The target is the HTH-type transcriptional repressor AllR from Gammaproteobacteria.

Target sequence: MKPRSIDKSYNAIQKCLQILSIFSLDKAQFSIKEICEQLNFNLSTTYRILQTLEEYGYVSRLKNKEYVVGTQALYLSAIYTQSNHLEQIRPIVDRIRDMSGETASFFVEEEDKRICLYRAHSRDEIRHNIEQGSRLELNQGASGRIILAYGKRKNDKQGFYKDIRDKGYYLSINEHNAALFALAVPVVSNSDKFVGAIVVSGPISRFDDKQKITLLNLLIDQLKNIVMP

Starting minibinder sequence: SDEEDLKFLKDMKKEVKEKRKEIDADPEKYADEMLELLARTYYTVRGWRANKGDDLTDEERELYKELMEDFEDIWKKDQ

In silico complex, binder last:
């Protein structure tokens, strides 16, 4: 496919989305100068886009004239939560975190990305790059491997994904030199559909063969009767 | 193929039955290893079911239902 030629209206739409995408939990507030510098946009274009985003409620301008995410994001989040059964999964993930003492996360696939729909942080958790709403590549992480094996049924040249399907879970230890374990299992609904992956993660220092068995049984116990229509 | 899927379910049902017998006969000797094997088998069967979709035969559906009941019985006993 040839690269699509860019027209001015398509370019402006991309710039709106780029501005919204700079906001994060690490930095949730920006001056217009910071936005211009980070995205390499000129001031007049950036200002006009911010005015439109503010008019529609996607950003809000503070008294100091800096910008934060606006309340329309909260409204869209509520709609998404109702549509994606997050109400059913959230208490399950919370219980897994509470009973294991480790961080528990729930991932789904959307448009060839893995989305962290919910993350229940352990009390001991160091800051991570993965938070609720994160869109990550499918070919990375324990959740991505589960999604590729069960949801996508990835073509398996070396037998890697077949081995995951035969084993029923994926365990990652130090894959990214993070001193972390990540144990991922598939989530299958009461209508027998693959829904996503649950990941329990924490420091390797708290992980051994006994903890693996404990976590696998905890996950079965919490997931076996899940109702996700 | 349907023949492969039916064999898979029968093999899994036989495996679960045999592992349950081993656990019941000597719970302390096999507890951790057998629980891991049963957990693995459970996820393998559930994964197969999710990938199979709507094309189950009546025999496959009945065997799958029986397998899930076998797992439920095991976990009730371990409570």
């Amino acid at each position: 496919m040839k690269p699509r030629s860019i027209d001015k209206s398509y370019n402006a739409i991309q710039k709106c989305l780029q501005i919204l995408s700079i906001f994060s939990l690490d930095k949730a507030q920006f001056s217009i100068k910071e936005i211009c510098e980070q995205l390499n946009f000129n001031l007049s274009t950036t200002y006009r886009i911010l005015q439109t985003l503010e008019e529609y409620g996607y950003v809000s301008r503070l008294k100091n004239k800096e910008y934060v995410v606006g309340t329309q994001a909260l409204y869209l989040s509520a709609i998404y939560t109702q549509s994606n059964h997050l109400e059913q999964i959230r208490p399950i993930v919370d219980r897994i975190r509470d009973m294991s003492g480790e961080t528990a996360s729930f991932f789904v696939e959307e448009e060839d990305k893995r989305i962290c729909l919910y993350r229940a942080h352990s009390r001991d958790e160091i800051r991570h790059n993965i938070e609720q709403g994160s869109r990550l590549e499918l070919n990375q992480g324990a959740s991505g491997r589960i999604i590729l094996a069960y949801g996508k049924r990835k073509n398996d040249k070396q037998g890697f994904y077949k081995d995951i399907r035969d084993k029923g879970y994926y365990l990652s230890i130090n894959e990214h030199n993070a001193a972390l374990f990540a144990l991922a299992v598939p989530v299958v609904s009461n209508s027998d559909k693959f829904v996503g992956a649950i990941v329990v993660s924490g420091p390797i220092s708290r992980f051994d063969d006994k903890q693996k068995i404990t976590l696998l049984n905890l996950l079965i116990d919490q997931l076996k009767n899940i109702v996700m229509p | 193929s349907d023949e492969e899927d039916l064999k898979f379910l029968k093999d899994m049902k036989k495996e679960v039955k045999e592992k349950r017998k081993e656990i019941d006969a000597d719970p302390e000797k096999y507890a951790d290893e057998m629980l891991e094997l049963l957990a693995r088998t459970y996820y393998t069967v559930r994964g197969w079911r999710a990938n199979k979709g709507d094309d189950l035969t009546d025999e496959e559906r009945e065997l799958y239902k029986e397998l899930m009941e076998d797992f439920e019985d095991i976990w009730k006993k371990d409570q």

All structures and binding effects described here are computed predictions, not laboratory measurements.

Problem: What happens on changing G to L at position 47, in the binder's second helix?

Solution: Predicted binding is weaker. G47 only grazes the target's Y150, and the leucine variant cannot be placed on the target with confidence. The helix probably lies too close to the target here to admit a bulky side chain, and glycine stays.

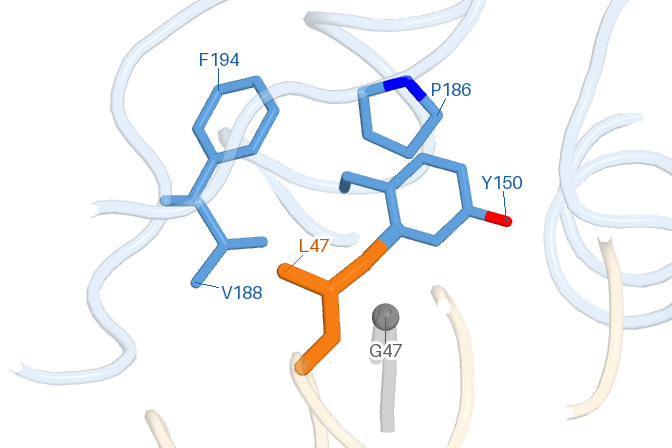
G to L at position 47 near target Y150, P186, V188 and F194, with the old side chain gray, the new one orange and target residues blue. Here and below, any dashes link polar atoms that lie close in one sampled model; some don't hold up in repeat predictions, and the text doesn't count them.

Problem: How does the design respond to Y to D at position 64, in its third helix?

Solution: It ranks about the same. Y64 brushes the target's D192, while aspartate makes no lasting contact. Elsewhere, binder F8 meets target D166, and binder A50 gains a hydrogen bond from its backbone to that of target D192. These shifts bring no net gain, so the mutation is not kept.

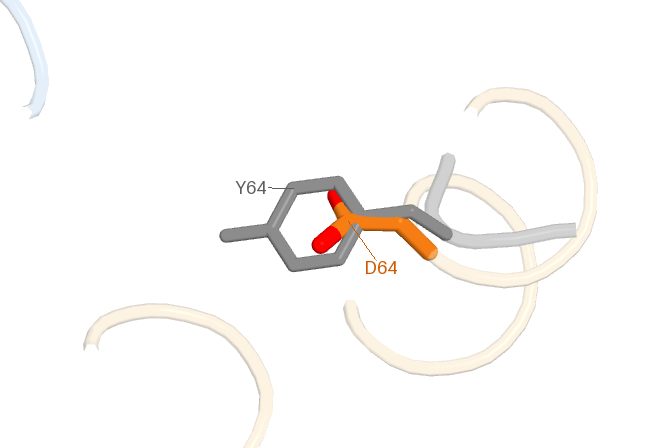
Y to D at position 64, with the old binder laid onto the new pose.

Problem: What is the effect of E to V at position 36, in the second helix?

Solution: The mutation is predicted to destabilize the complex greatly. E36 hydrogen bonds to the target's Y169 and rests against its I213; with valine, no reliable binding arrangement emerges. Valine is short, cannot make that hydrogen bond and suits helices less well, any of which may contribute. E36 stays.

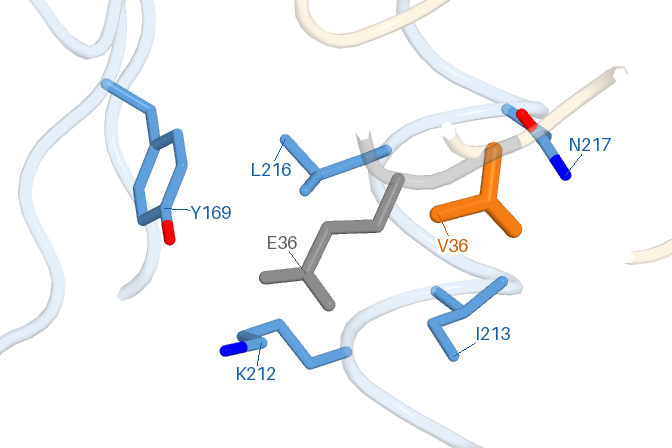
E to V at position 36, with target Y169, K212 and I213.

Problem: One helical turn along, how does A to Y at position 39 fare?

Solution: This variant ranks far lower. A39 lightly touches L216, N217 and I220 on a target helix, and tyrosine leaves the binder's placement uncertain. A space that accommodates a methyl group likely cannot hold an aromatic ring. Alanine is retained.

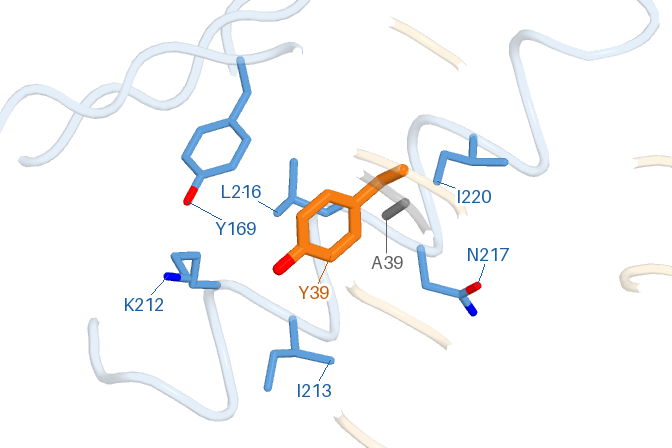
A to Y at position 39, with target L216, N217 and I220.

Problem: What follows from Y to I at position 42, also in the second helix?

Solution: Predicted binding is much weaker. Y42 lies against the target's I220, whereas the isoleucine variant yields no convincing complex. Isoleucine is hydrophobic but lacks the reach and flat face of the ring, which may be what this contact needs. The mutation is dropped.

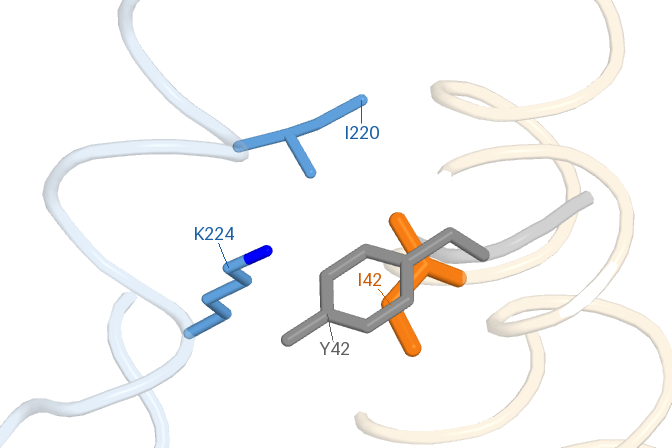
Y to I at position 42, with target I220 and K224.

Problem: Near the end of the second helix, what does A to K at position 50 do?

Solution: A large destabilization of the complex is predicted. A50 nestles against the target's V188 and F194, and with lysine the binder has no dependable position. A long, charged side chain is presumably a poor match for this close, nonpolar patch. A50 remains.

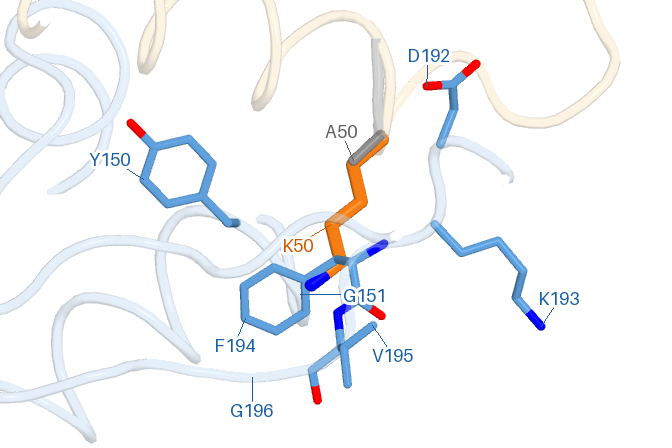
A to K at position 50, with the variant laid onto the earlier design's pose near target Y150, K193 and F194.

Problem: How does Y to L at position 42 compare with the best design so far, still the starting sequence?

Solution: It ranks far lower and is set aside. The tyrosine contact with target I220 again gives way to an unresolved binding arrangement. Leucine favors helices more than isoleucine does, so the shared outcome points to loss of the ring as the likelier cause.

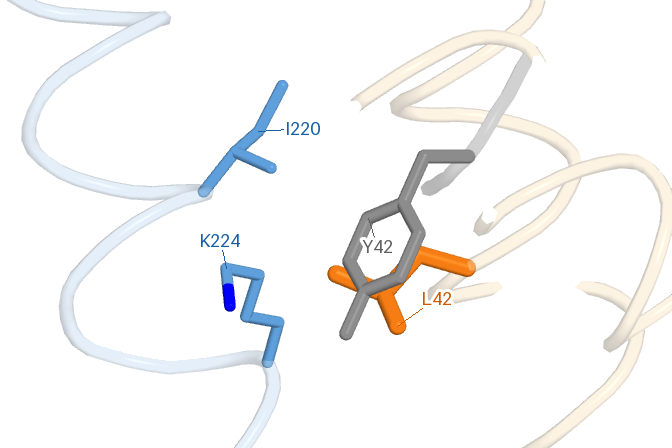
Y to L at position 42, with target I220 and K224.

Problem: What comes of R to L at position 49, in the second helix?

Solution: Predicted binding is essentially unchanged. R49 leans on the target's D192 and forms a salt bridge with it; leucine keeps the contact without the charge pairing. That bridge seems dispensable, perhaps because binder R46 also pairs with target D192. With nothing gained, R49 stays.

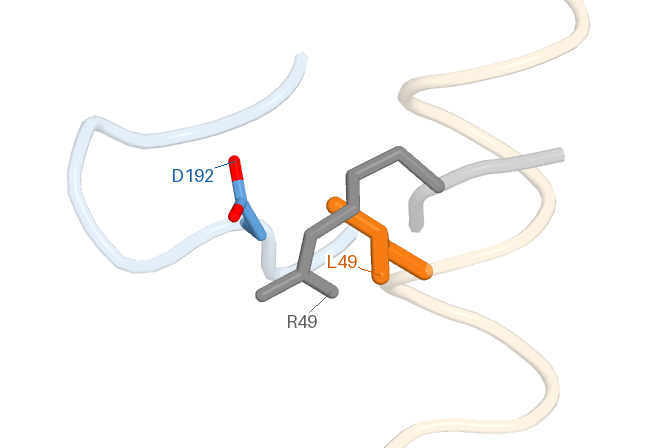
R to L at position 49, beside target D192.

Problem: Back in the third helix, what does Y to E at position 64 bring?

Solution: The ranking hardly moves. Glutamate gives up the faint contact with target D192. Binder F8 meets target D166, and binder Y42 and Y43 gain hydrogen bonds to the target backbone at L223 and L219, respectively. Both acidic replacements are neutral in effect, suggesting a peripheral position, and Y64 is retained.

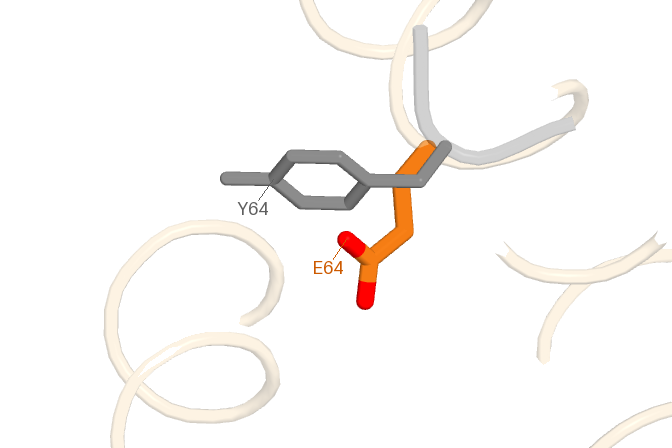
Y to E at position 64, with the old binder laid onto the new pose.

Problem: What happens with L to A at position 38, in the second helix?

Solution: The mutation is predicted to stabilize the complex. L38 has no consistent contact with the target, but alanine just reaches its I220, and binder W75 now rests on target N217. The benefit may be indirect, with a smaller side chain letting neighbors settle against the target helix. A38 is carried forward in the best design so far.

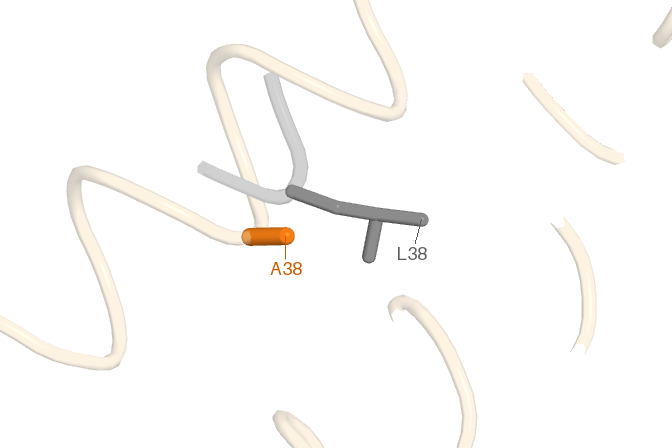
L to A at position 38, with no target residue near enough to draw.

Problem: With A38 in place, how does R to Q at position 40, in the same helix, fare?

Solution: The two designs rank about equally. Arginine and glutamine each only skim the target's K167. Removing a positive charge beside a lysine could ease repulsion, but the interaction appears too marginal to matter. R40 stays.

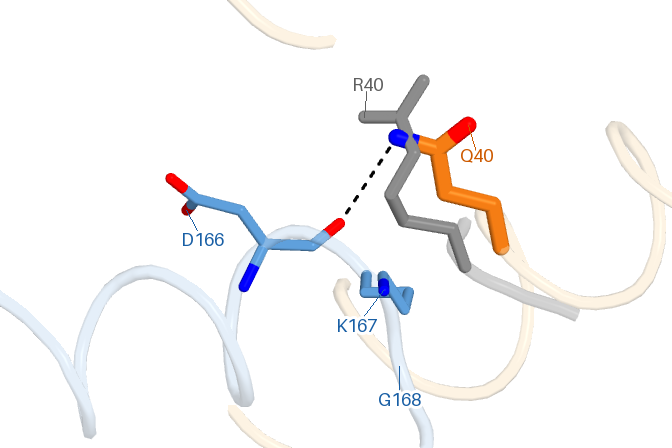
R to Q at position 40, with target D166, K167 and G168.

Problem: What is the result of Y to W at position 42?

Solution: Predicted binding holds steady. In the best design so far, Y42 lies against the target's K224. Tryptophan covers both that residue and target I220, and binder E72 gains a salt bridge with target K224. Set beside the isoleucine and leucine steps, this suggests that an aromatic ring matters and that either ring serves. Tyrosine is kept.

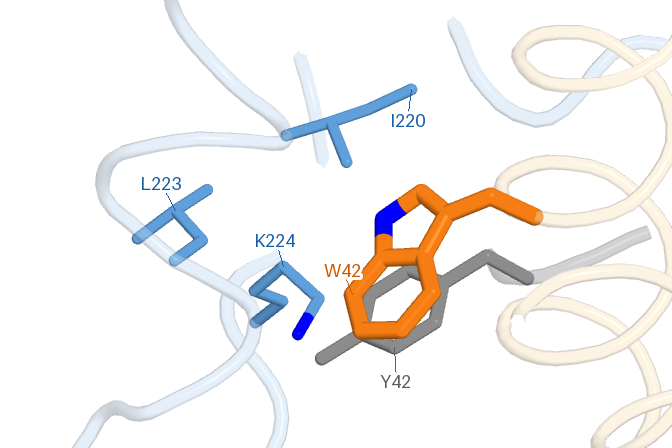
Y to W at position 42, with target I220, L223 and K224.

Problem: At the neighboring residue, what does Y to F at position 43 do?

Solution: Predicted binding is stronger. Y43 contacts the target's G168, V185 and I220. Phenylalanine keeps these and also engages target P186, L219 and L223. The mutation removes only a hydroxyl, which is costly to bury without a good partner, so the ring probably seats better in this largely nonpolar pocket. Binder Y42 and T44 also gain hydrogen bonds to the target backbone at L223 and G168, respectively. F43 joins A38 in the best design so far.

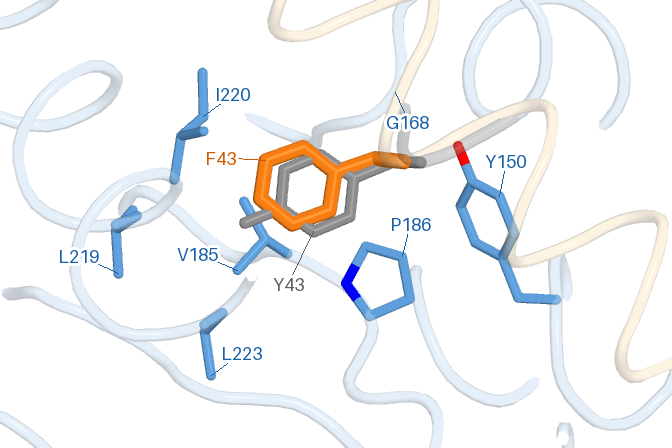
Y to F at position 43, among target G168, V185, P186, L219, I220 and L223.

Problem: In the third helix, how does W to Y at position 75 compare?

Solution: It is predicted to leave the complex about as stable as before. W75 spreads over the target's N217, I220, D221 and K224. Tyrosine still lies on I220 and K224 and hydrogen bonds to N217, while binder E36 gains a hydrogen bond to target Y169. The polar contacts may offset the smaller ring surface. W75 remains.

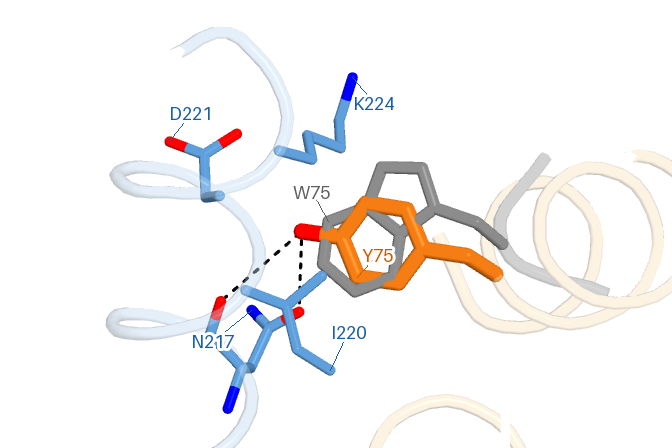
W to Y at position 75, with target N217, I220, D221 and K224.

Problem: What is the effect of T to A at position 44, in the second helix?

Solution: The variant ranks higher. T44 hydrogen bonds to the target backbone at R165 and G168, whereas alanine makes only light contact with target Y150 and the stretch from R165 to G168. The contacts alone do not explain the gain. Alanine's smaller size and stronger preference for helices may outweigh the lost bonds. A44 is carried forward.

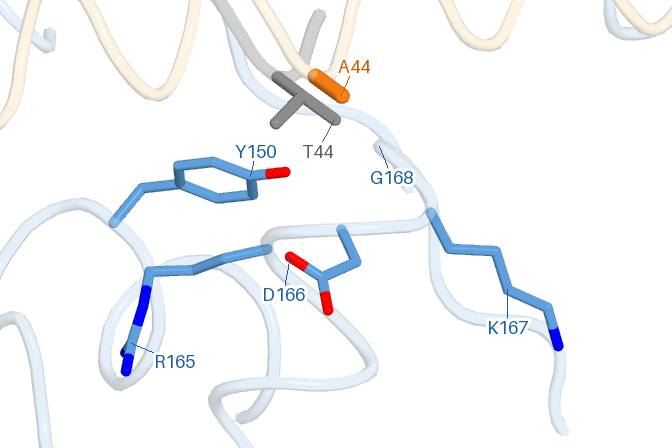
T to A at position 44, with target Y150, R165, D166, K167 and G168.

The best design overall combines L to A at position 38, Y to F at position 43 and T to A at position 44. It ranks far higher than the start, and its interface is predicted with confidence.

Final sequence: SDEEDLKFLKDMKKEVKEKRKEIDADPEKYADEMLELAARTYFAVRGWRANKGDDLTDEERELYKELMEDFEDIWKKDQ

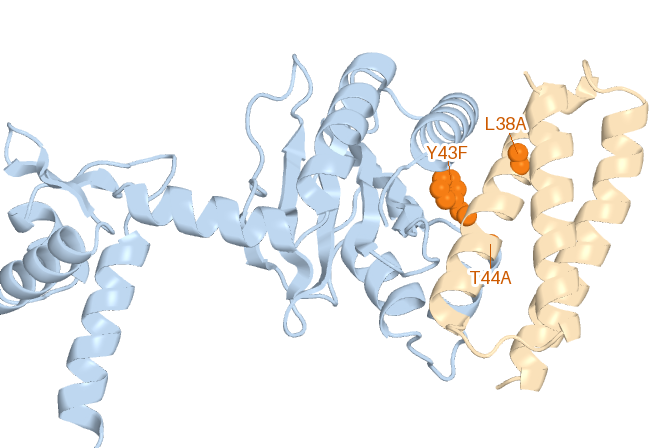
The whole final complex, with the target pale blue, the binder pale orange and side chains that differ from the start as orange spheres.

Against this target, the predictions favor a closely fitting helix that carries aromatic rings among small residues. At its center, binder position 43 does better with phenylalanine than tyrosine in the pocket lined by target V185, P186, L219, I220 and L223. Tyrosine or tryptophan serves at binder positions 42 and 75, near target I220 and K224, where binder F71 also rests. Small side chains are favored around these rings: alanine at 38, 39, 44 and 50, and glycine at 47.

Polar contacts flank this core. Glutamate is favored over valine at binder position 36, where it reaches target Y169 and K212. Binder R46 hydrogen bonds to the target backbone at V188 and S189 and pairs with target D192, though no step tests its importance. Binder positions 40, 49 and 64 tolerate the replacements tried. The predictions argue against bulky side chains at 39, 47 and 50, a short nonpolar residue at 36, and an aliphatic replacement for the ring at 42.